# Fitting a nanobody to the helical face of an LprI-like protein

A helical surface that mixes apolar side chains with acids, bases and amides poses a problem of balance: a binder must cover the oily patches without stripping water from polar groups that it cannot pair. Here that surface belonged to the lysozyme inhibitor LprI-like N-terminal domain-containing protein of a Candidatus Rokubacteria bacterium, and the binder was a 113-residue nanobody. All structures and changes in binding were computed, and none was checked by experiment.

Target: MTFMWMVGFAMFPAVVSAADVCKDSKTTPDMNQCLSDQITLAEKELAKYLEESRRRVANDSRTLAEFEKAQKARVAFRDAHCGTIYQYWAQGSVRGAIAGSCFLRLTRRRTHDLLDADLTYVDTTPPILPEPKLSENDK

Starting nanobody: QVQLQESGGGLVQPGGSLRLSCAASGTIFHIFIMGWYRQAPGKERELVASIIFSSKTEYAESVEGRFTISRDNVKNTLYLQMNSLKPEDTAMYYCRDDFFGSWGQGTQVTVSS

Folding the sequences together gives this model.
Amino acid sequence: MTFMWMVGFAMFPAVVSAADVCKDSKTTPDMNQCLSDQITLAEKELAKYLEESRRRVANDSRTLAEFEKAQKARVAFRDAHCGTIYQYWAQGSVRGAIAGSCFLRLTRRRTHDLLDADLTYVDTTPPILPEPKLSENDK
Amino acid sequence: QVQLQESGGGLVQPGGSLRLSCAASGTIFHIFIMGWYRQAPGKERELVASIIFSSKTEYAESVEGRFTISRDNVKNTLYLQMNSLKPEDTAMYYCRDDFFGSWGQGTQVTVSS
Repeated sequence: MTFMWMVGFAMFPAVVSAADVCKDSKTTPDMNQCLSDQITLAEKELAKYLEESRRRVANDSRTLAEFEKAQKARVAFRDAHCGTIYQYWAQGSVRGAIAGSCFLRLTRRRTHDLLDADLTYVDTTPPILPEPKLSENDK
Repeated sequence: QVQLQESGGGLVQPGGSLRLSCAASGTIFHIFIMGWYRQAPGKERELVASIIFSSKTEYAESVEGRFTISRDNVKNTLYLQMNSLKPEDTAMYYCRDDFFGSWGQGTQVTVSS
């Protein structure tokens, strides 16, 4: 038990900020280009997990509707939160990078939230996935 | 890189309306930090309206109450609805990605009788 806690905690980077990934950027334009690239990659990754999550509940229209409602709420929160940060840093050339880092962080957090839900799919009280169908050979 | 293309300009009478569109290609993030600018002959380019994320909008005093900036996140398109147009609104109108500093080619708006 102690081995798993020490290895997992010590080796698990909880958050990678856009500043850490893009820290070798030399100018504001270079930083903004790096952030745009990272946002593009993060959005593509999120889209894969959203599609997988939708597929897992495709036969349960009520759960799918709640899933889409939750996704809309998360987008609205991201926009409001990152917009507040952009406004707070209204002075200076780096406000775009700071708001872009916010956008990237919240996009990556959403992907992690979906990943966590996939790891707990065997909850007994609403099924996240359709039950396996019996093959014709089993009938 | 973002590619920006404006449309919807034209000749209109005073008091009329136009709706400008700016189609943006690339990542959807770019349309969250954008603005409309204009340049009249012999004048400097000026900010008309900006949109920052959800619905945080700002307008030049000269257009407030007459112009409305908006966006469509599905179509990656920025809009400027221009009502109660005046001759002093005559200008080349540009959309700009304020994140990268990229400009569109512009669309002409001419308000005259």

Residues were numbered sequentially along each chain, not by an antibody scheme. In the starting model, Phe29 and Phe32 of the binder's CDR1 loop and Phe53 of CDR2 gathered around target Phe103. Binder Ile33 and Ile52 lay against target Tyr86, while Phe99 and Phe100 of CDR3 met the helix bearing target Asn32 and Gln33.

## 1. Position 28

Were the binder to take on arginine in place of Ile28, the predicted result would be little change in binding. This CDR1 isoleucine had no stable partner, and the arginine only grazed target Glu43, forming no salt bridge despite their opposite charges. The starting nanobody remained the working design.

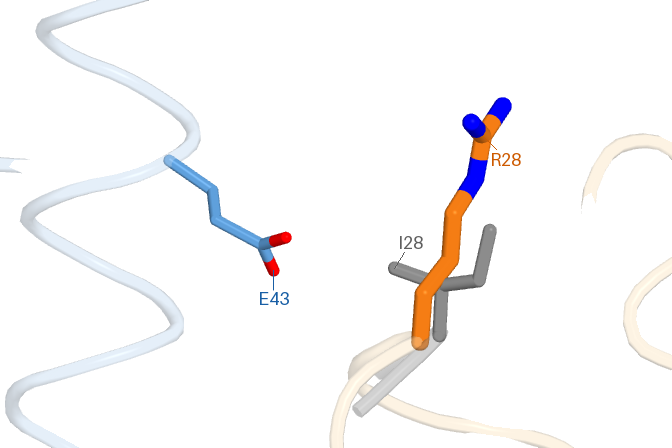
Arginine (orange) in place of binder Ile28 (gray), with target Glu43 (blue). The close-ups each come from a single predicted structure, whose polar contacts are dashed; the text counts only contacts that most of the models share.

## 2. Positions 29 and 53

With tyrosine in place of Phe29 and histidine in place of Phe53, predicted binding was weaker. Binder Phe29 had rested against target Ile39, Gly100 and Phe103, and binder Phe53 against target Asp79, Cys82, Gly83, Ala99 and Phe103. The variant could not be placed reliably, so it remained a conjecture that more polar rings suited this largely apolar patch poorly. Neither mutation was kept.

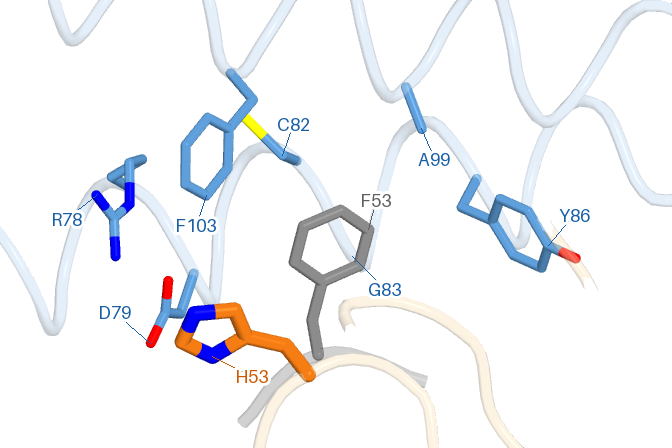
Histidine in place of binder Phe53, overlaid on the earlier pose near target Asp79, Cys82, Ala99 and Phe103.

## 3. Positions 28 and 30

Arginine in place of Ile28 with serine in place of His30 merited a look because it left modelled binding about the same. The previously idle position 28 formed a salt bridge with target Asp37. Position 30 lost its faint contact with target Ser36, which binder Phe99 now reached. An exposed ion pair often earns little in competition with water, which may explain the result. The working design stood.

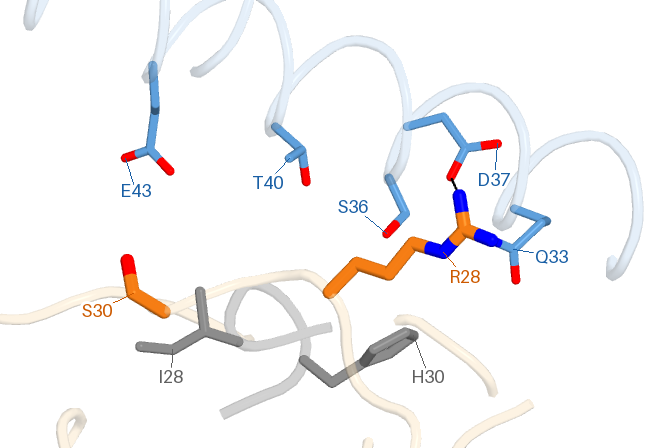
Arginine and serine in place of binder Ile28 and His30, with the old binder overlaid on the new pose near target Ser36 and Asp37.

## 4. Position 99

Had the binder carried leucine in place of Phe99, binding would have been expected to stay level. The leucine still touched target Gly96 but lacked the phenylalanine's packing and backbone hydrogen bond with target Asn32, and binder Phe100 left target Gln33. These CDR3 losses apparently cost little. The mutation was not adopted.

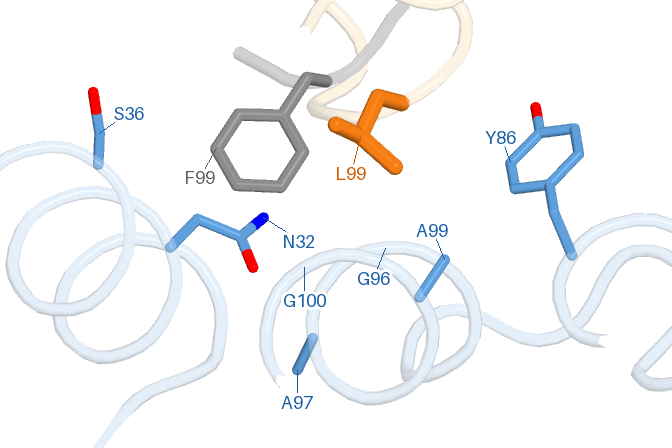
Leucine in place of binder Phe99, near target Asn32, Ser36 and Gly96.

## 5. Positions 53 and 54

Computed binding with threonine in place of Phe53 and tyrosine in place of Ser54 was weaker. In CDR2, the ring spanning target Cys82, Ala99 and Phe103 gave way to a short polar side chain, while a serine that had just brushed target Asp79 became bulky. No dependable pose emerged, and either lost packing or added crowding could have been responsible. Both mutations were dropped.

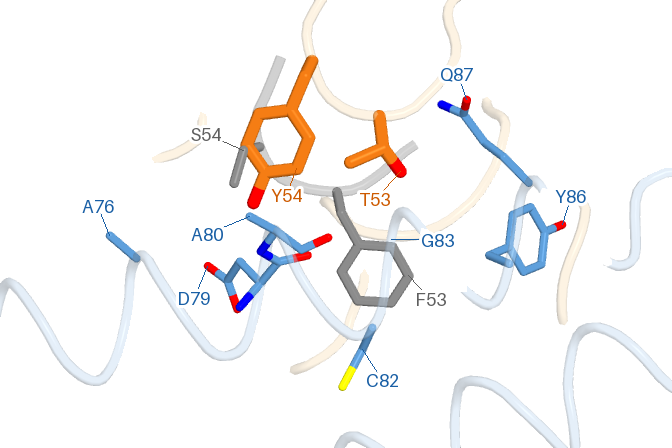
Threonine and tyrosine in place of binder Phe53 and Ser54, near target Asp79, Cys82 and Gly83.

## 6. Position 32

Tryptophan in place of Phe32 was of interest because it hardly moved predicted binding. The CDR1 phenylalanine had leaned on target Phe103, whereas the larger indole found no lasting contact, suggesting that this ring pairing was dispensable. The working design was unchanged.

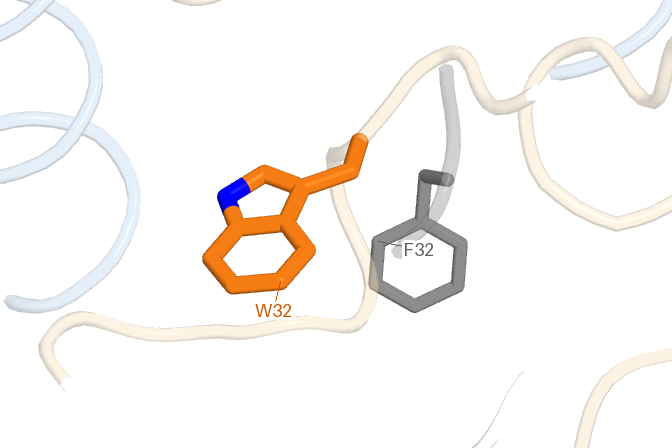
Tryptophan in place of binder Phe32, with the old binder overlaid on the new pose and no target residue near enough to draw.

## 7. Position 32

Were the binder to take on leucine in place of Phe32, the predicted result would be improved binding. The leucine also gave up target Phe103 without finding a new partner. Elsewhere, however, binder Gln1 gained a backbone hydrogen bond to target Gln33, binder Thr27 a hydrogen bond to target Ser36, and binder Ile28 packing against target Ile39. The smaller side chain may have let CDR1 settle closer to this helix. The variant became the working design.

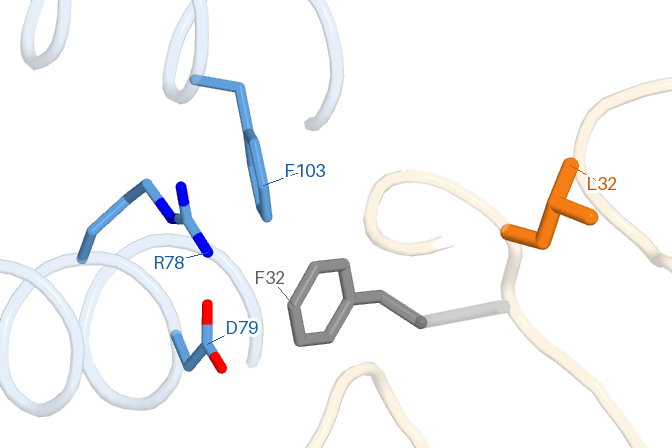
Leucine in place of binder Phe32, with target Arg78, Asp79 and Phe103.

## 8. Positions 27, 53, 54 and 55

With valine in place of Thr27, threonine in place of Phe53, aspartate in place of Ser54 and asparagine in place of Ser55, modelled binding was far weaker. Valine lacked the hydroxyl that had bonded to target Ser36, and threonine the ring that had met target Phe103. Both serines had adjoined target Asp79, which a new aspartate might repel. Without a trustworthy pose, these possible causes could not be assessed, and all four mutations were discarded.

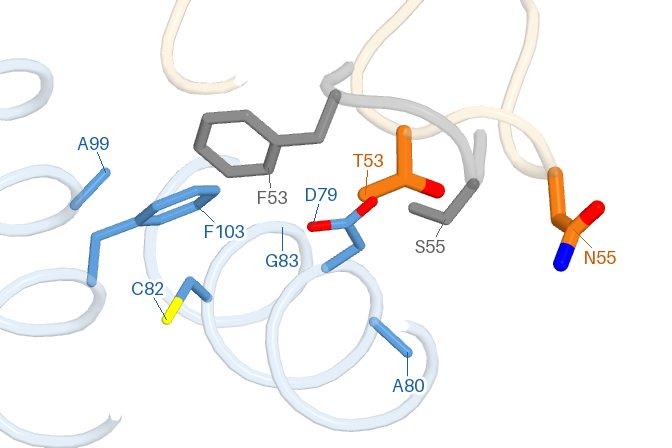
Threonine and asparagine in place of binder Phe53 and Ser55, overlaid on the earlier pose near target Asp79, Cys82 and Phe103.

## 9. Positions 28, 54, 55 and 100

Asparagine in place of Ile28, glutamate in place of Ser54, threonine in place of Ser55 and leucine in place of Phe100 deserved attention because together they improved predicted binding. Where the CDR2 serines had merely touched target Asp79, both new residues made backbone hydrogen bonds to it, and the threonine added one from its side chain. Binder Glu54 also formed a salt bridge with target Arg78, although it approached the like charge of target Glu43. Binder Leu32, Lys56 and Glu58 gained packing with target Ile39, Gly83 and Gln87, respectively.

In exchange, binder Asn28 left target Ile39 and only skimmed target Thr40, while binder Leu100 held target Asn32 and Gln33 but not Ser36. The hydrogen bonds from binder Gln1 and Thr27 also lapsed. The polar network in CDR2 plausibly outweighed these losses, though no mutation was tested alone. All four entered the working design.

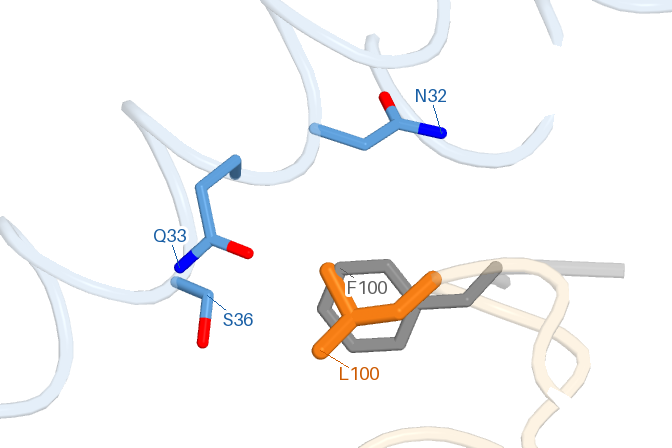
Leucine in place of binder Phe100, near target Asn32, Gln33 and Ser36.

## 10. Position 32

Had the binder carried tyrosine in place of Leu32, the expected result would have been weaker binding. Both side chains lay against target Ile39, but with tyrosine, binder Leu100 lost contact with target Gln33. Together with the phenylalanine and tryptophan results, this suggested that a compact aliphatic residue fitted here better than a ring. Leucine stayed.

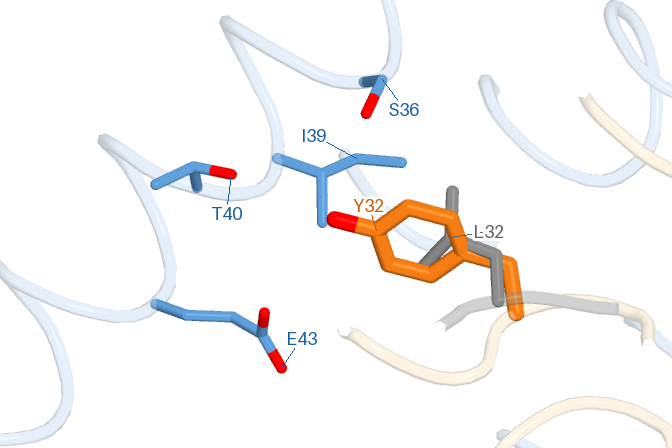
Tyrosine in place of binder Leu32, near target Ser36, Ile39 and Glu43.

## 11. Positions 29 and 101

Computed binding with serine in place of Phe29 and glutamate in place of Gly101 was stronger. By this stage the CDR1 phenylalanine had no persistent target contact, nor did the CDR3 glycine or either replacement. Binder Gln1 regained its backbone hydrogen bond to target Gln33, while binder Glu58 lost packing with target Gln87. These indirect shifts did not clearly explain the gain. Both mutations were carried forward.

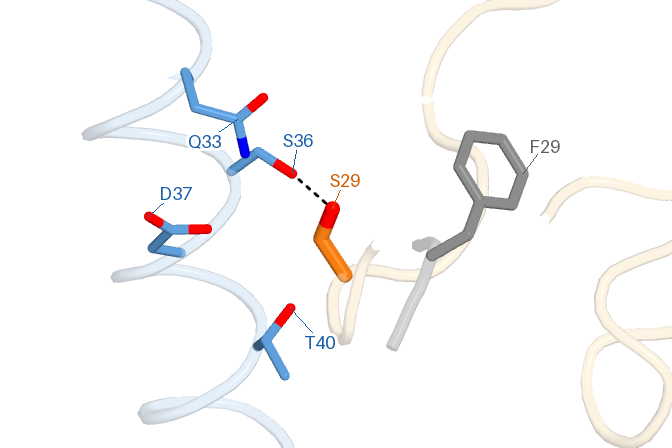
Serine in place of binder Phe29, with target Gln33, Ser36, Asp37 and Thr40.

## 12. Positions 27, 33, 53 and 99

Arginine in place of Thr27, serine in place of Ile33, tyrosine in place of Phe53 and leucine in place of Phe99 merited a look because together they greatly impaired modelled binding. The arginine pressed closer to target Gln33 and paired with target Asp37, the serine still met target Tyr86, and the leucine preserved most of its predecessor's contacts. The tyrosine traded packing on target Ala99 for a hydrogen bond to its backbone.

Little of this looked harmful. Possible costs were a buried tyrosine hydroxyl, thinner cover over target Tyr86, and a shift that brought the charge of binder Glu54 near target Asp79 instead of Glu43. The set was rejected.

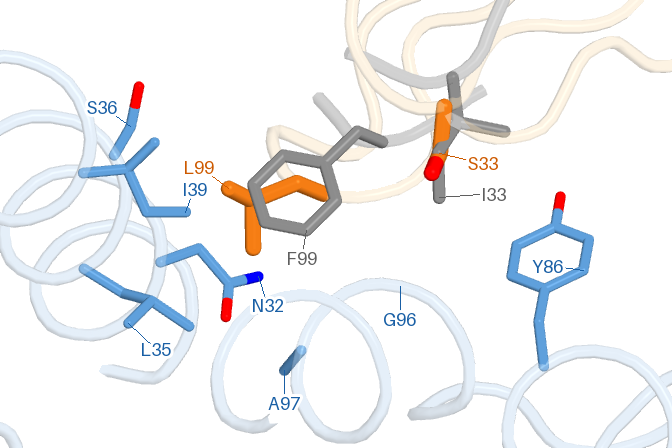
Leucine and serine in place of binder Phe99 and Ile33, near target Asn32, Leu35, Tyr86 and Gly96.

## 13. Positions 52 and 53

Were the binder to take on serine in place of Ile52 and methionine in place of Phe53, the predicted result would be a large loss of binding. Position 52 moved from target Gln87 to Tyr86, and position 53 exchanged target Cys82 for Gly83. Binder Leu32 slid from target Ser36 and Ile39 to Phe103, binder Gln1 lost its hydrogen bond, and binder Glu54 again neared the charge of target Asp79. A flexible chain beside a small serine may have braced CDR2 less well. Neither was retained.

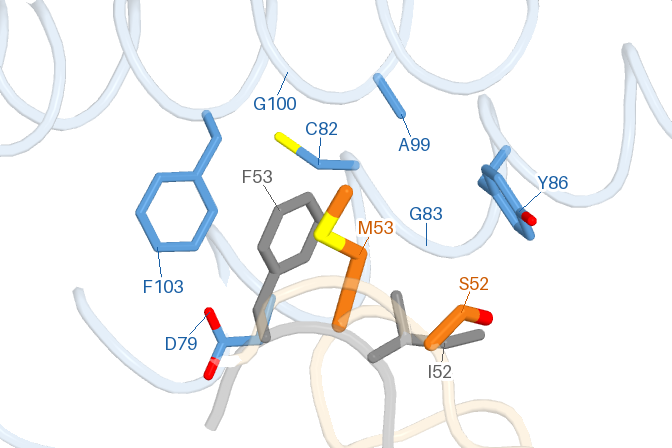
Methionine and serine in place of binder Phe53 and Ile52, near target Cys82, Gly83, Tyr86 and Phe103.

## 14. Position 53

With proline in place of Phe53, predicted binding was far weaker. The proline lost target Cys82, Ala99 and Phe103 and scarcely reached target Asp79 and Ala80. The nanobody shifted, separating its Gln1 and Leu32 from their former partners. This lone mutation supported an anchoring role for the phenyl ring, although proline's backbone constraint could also have contributed. Phenylalanine was kept.

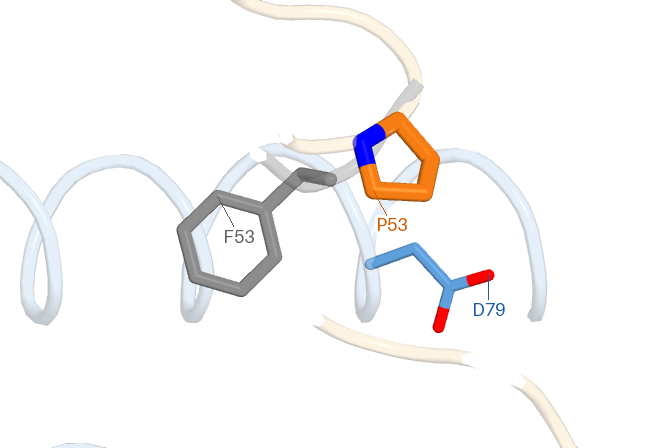
Proline in place of binder Phe53, with the old binder overlaid on the new pose near target Asp79.

## 15. Positions 56 and 58

Valine in place of Lys56 with tyrosine in place of Glu58 was of interest because it left computed binding much the same. In CDR2, position 56 moved from target Gly83 to Asp79, and position 58 replaced a hydrogen bond to target Gln87 with packing. Binder Gln1 lost its bond to target Gln33. This edge seemed to tolerate either chemistry, and the working design stood.

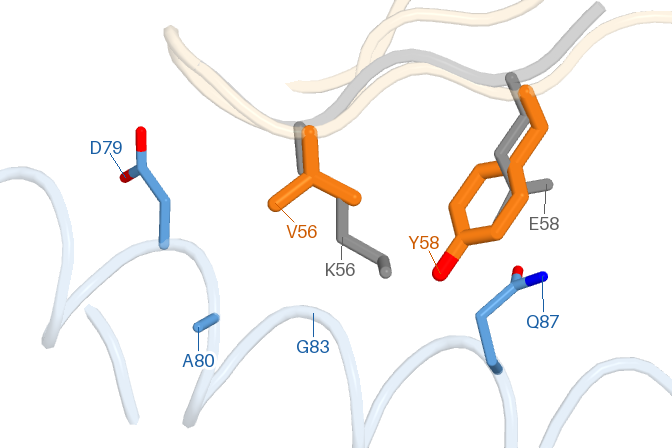
Valine and tyrosine in place of binder Lys56 and Glu58, near target Asp79, Gly83 and Gln87.

## What the predictions favored

The best design arose in trial 11 and was predicted to bind far better than the start. It carried Asn28, Ser29, Leu32, Glu54, Thr55, Leu100 and Glu101 as its new residues.

Final nanobody: QVQLQESGGGLVQPGGSLRLSCAASGTNSHILIMGWYRQAPGKERELVASIIFETKTEYAESVEGRFTISRDNVKNTLYLQMNSLKPEDTAMYYCRDDFLESWGQGTQVTVSS

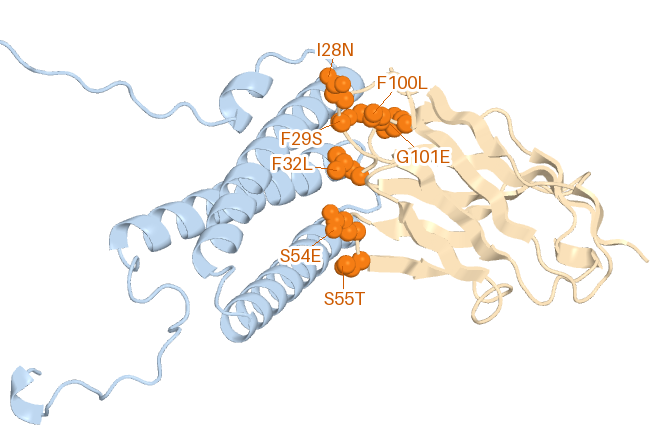
The final complex, with the target pale blue, the binder pale orange and the side chains that differ from the start as orange spheres.

The predictions favored phenylalanine at binder position 53, seated against target Asp79, Cys82, Ala99 and Phe103. Beside it they favored polar partners for target Arg78 and Asp79, supplied by binder Glu54 and Thr55 as part of a larger set of mutations. At binder position 32, leucine was preferred to an aromatic ring. Apolar residues completed the interface, with binder Ile33 and Ile52 against target Tyr86 and Gln87, and binder Phe99 and Leu100 around target Asn32.

The chief thing to avoid was replacing binder Phe53: every variant that did so was predicted to bind worse, although only proline was tested alone. Arginine at binder position 27 or 28 was never part of a predicted gain, even when it formed a salt bridge with target Asp37.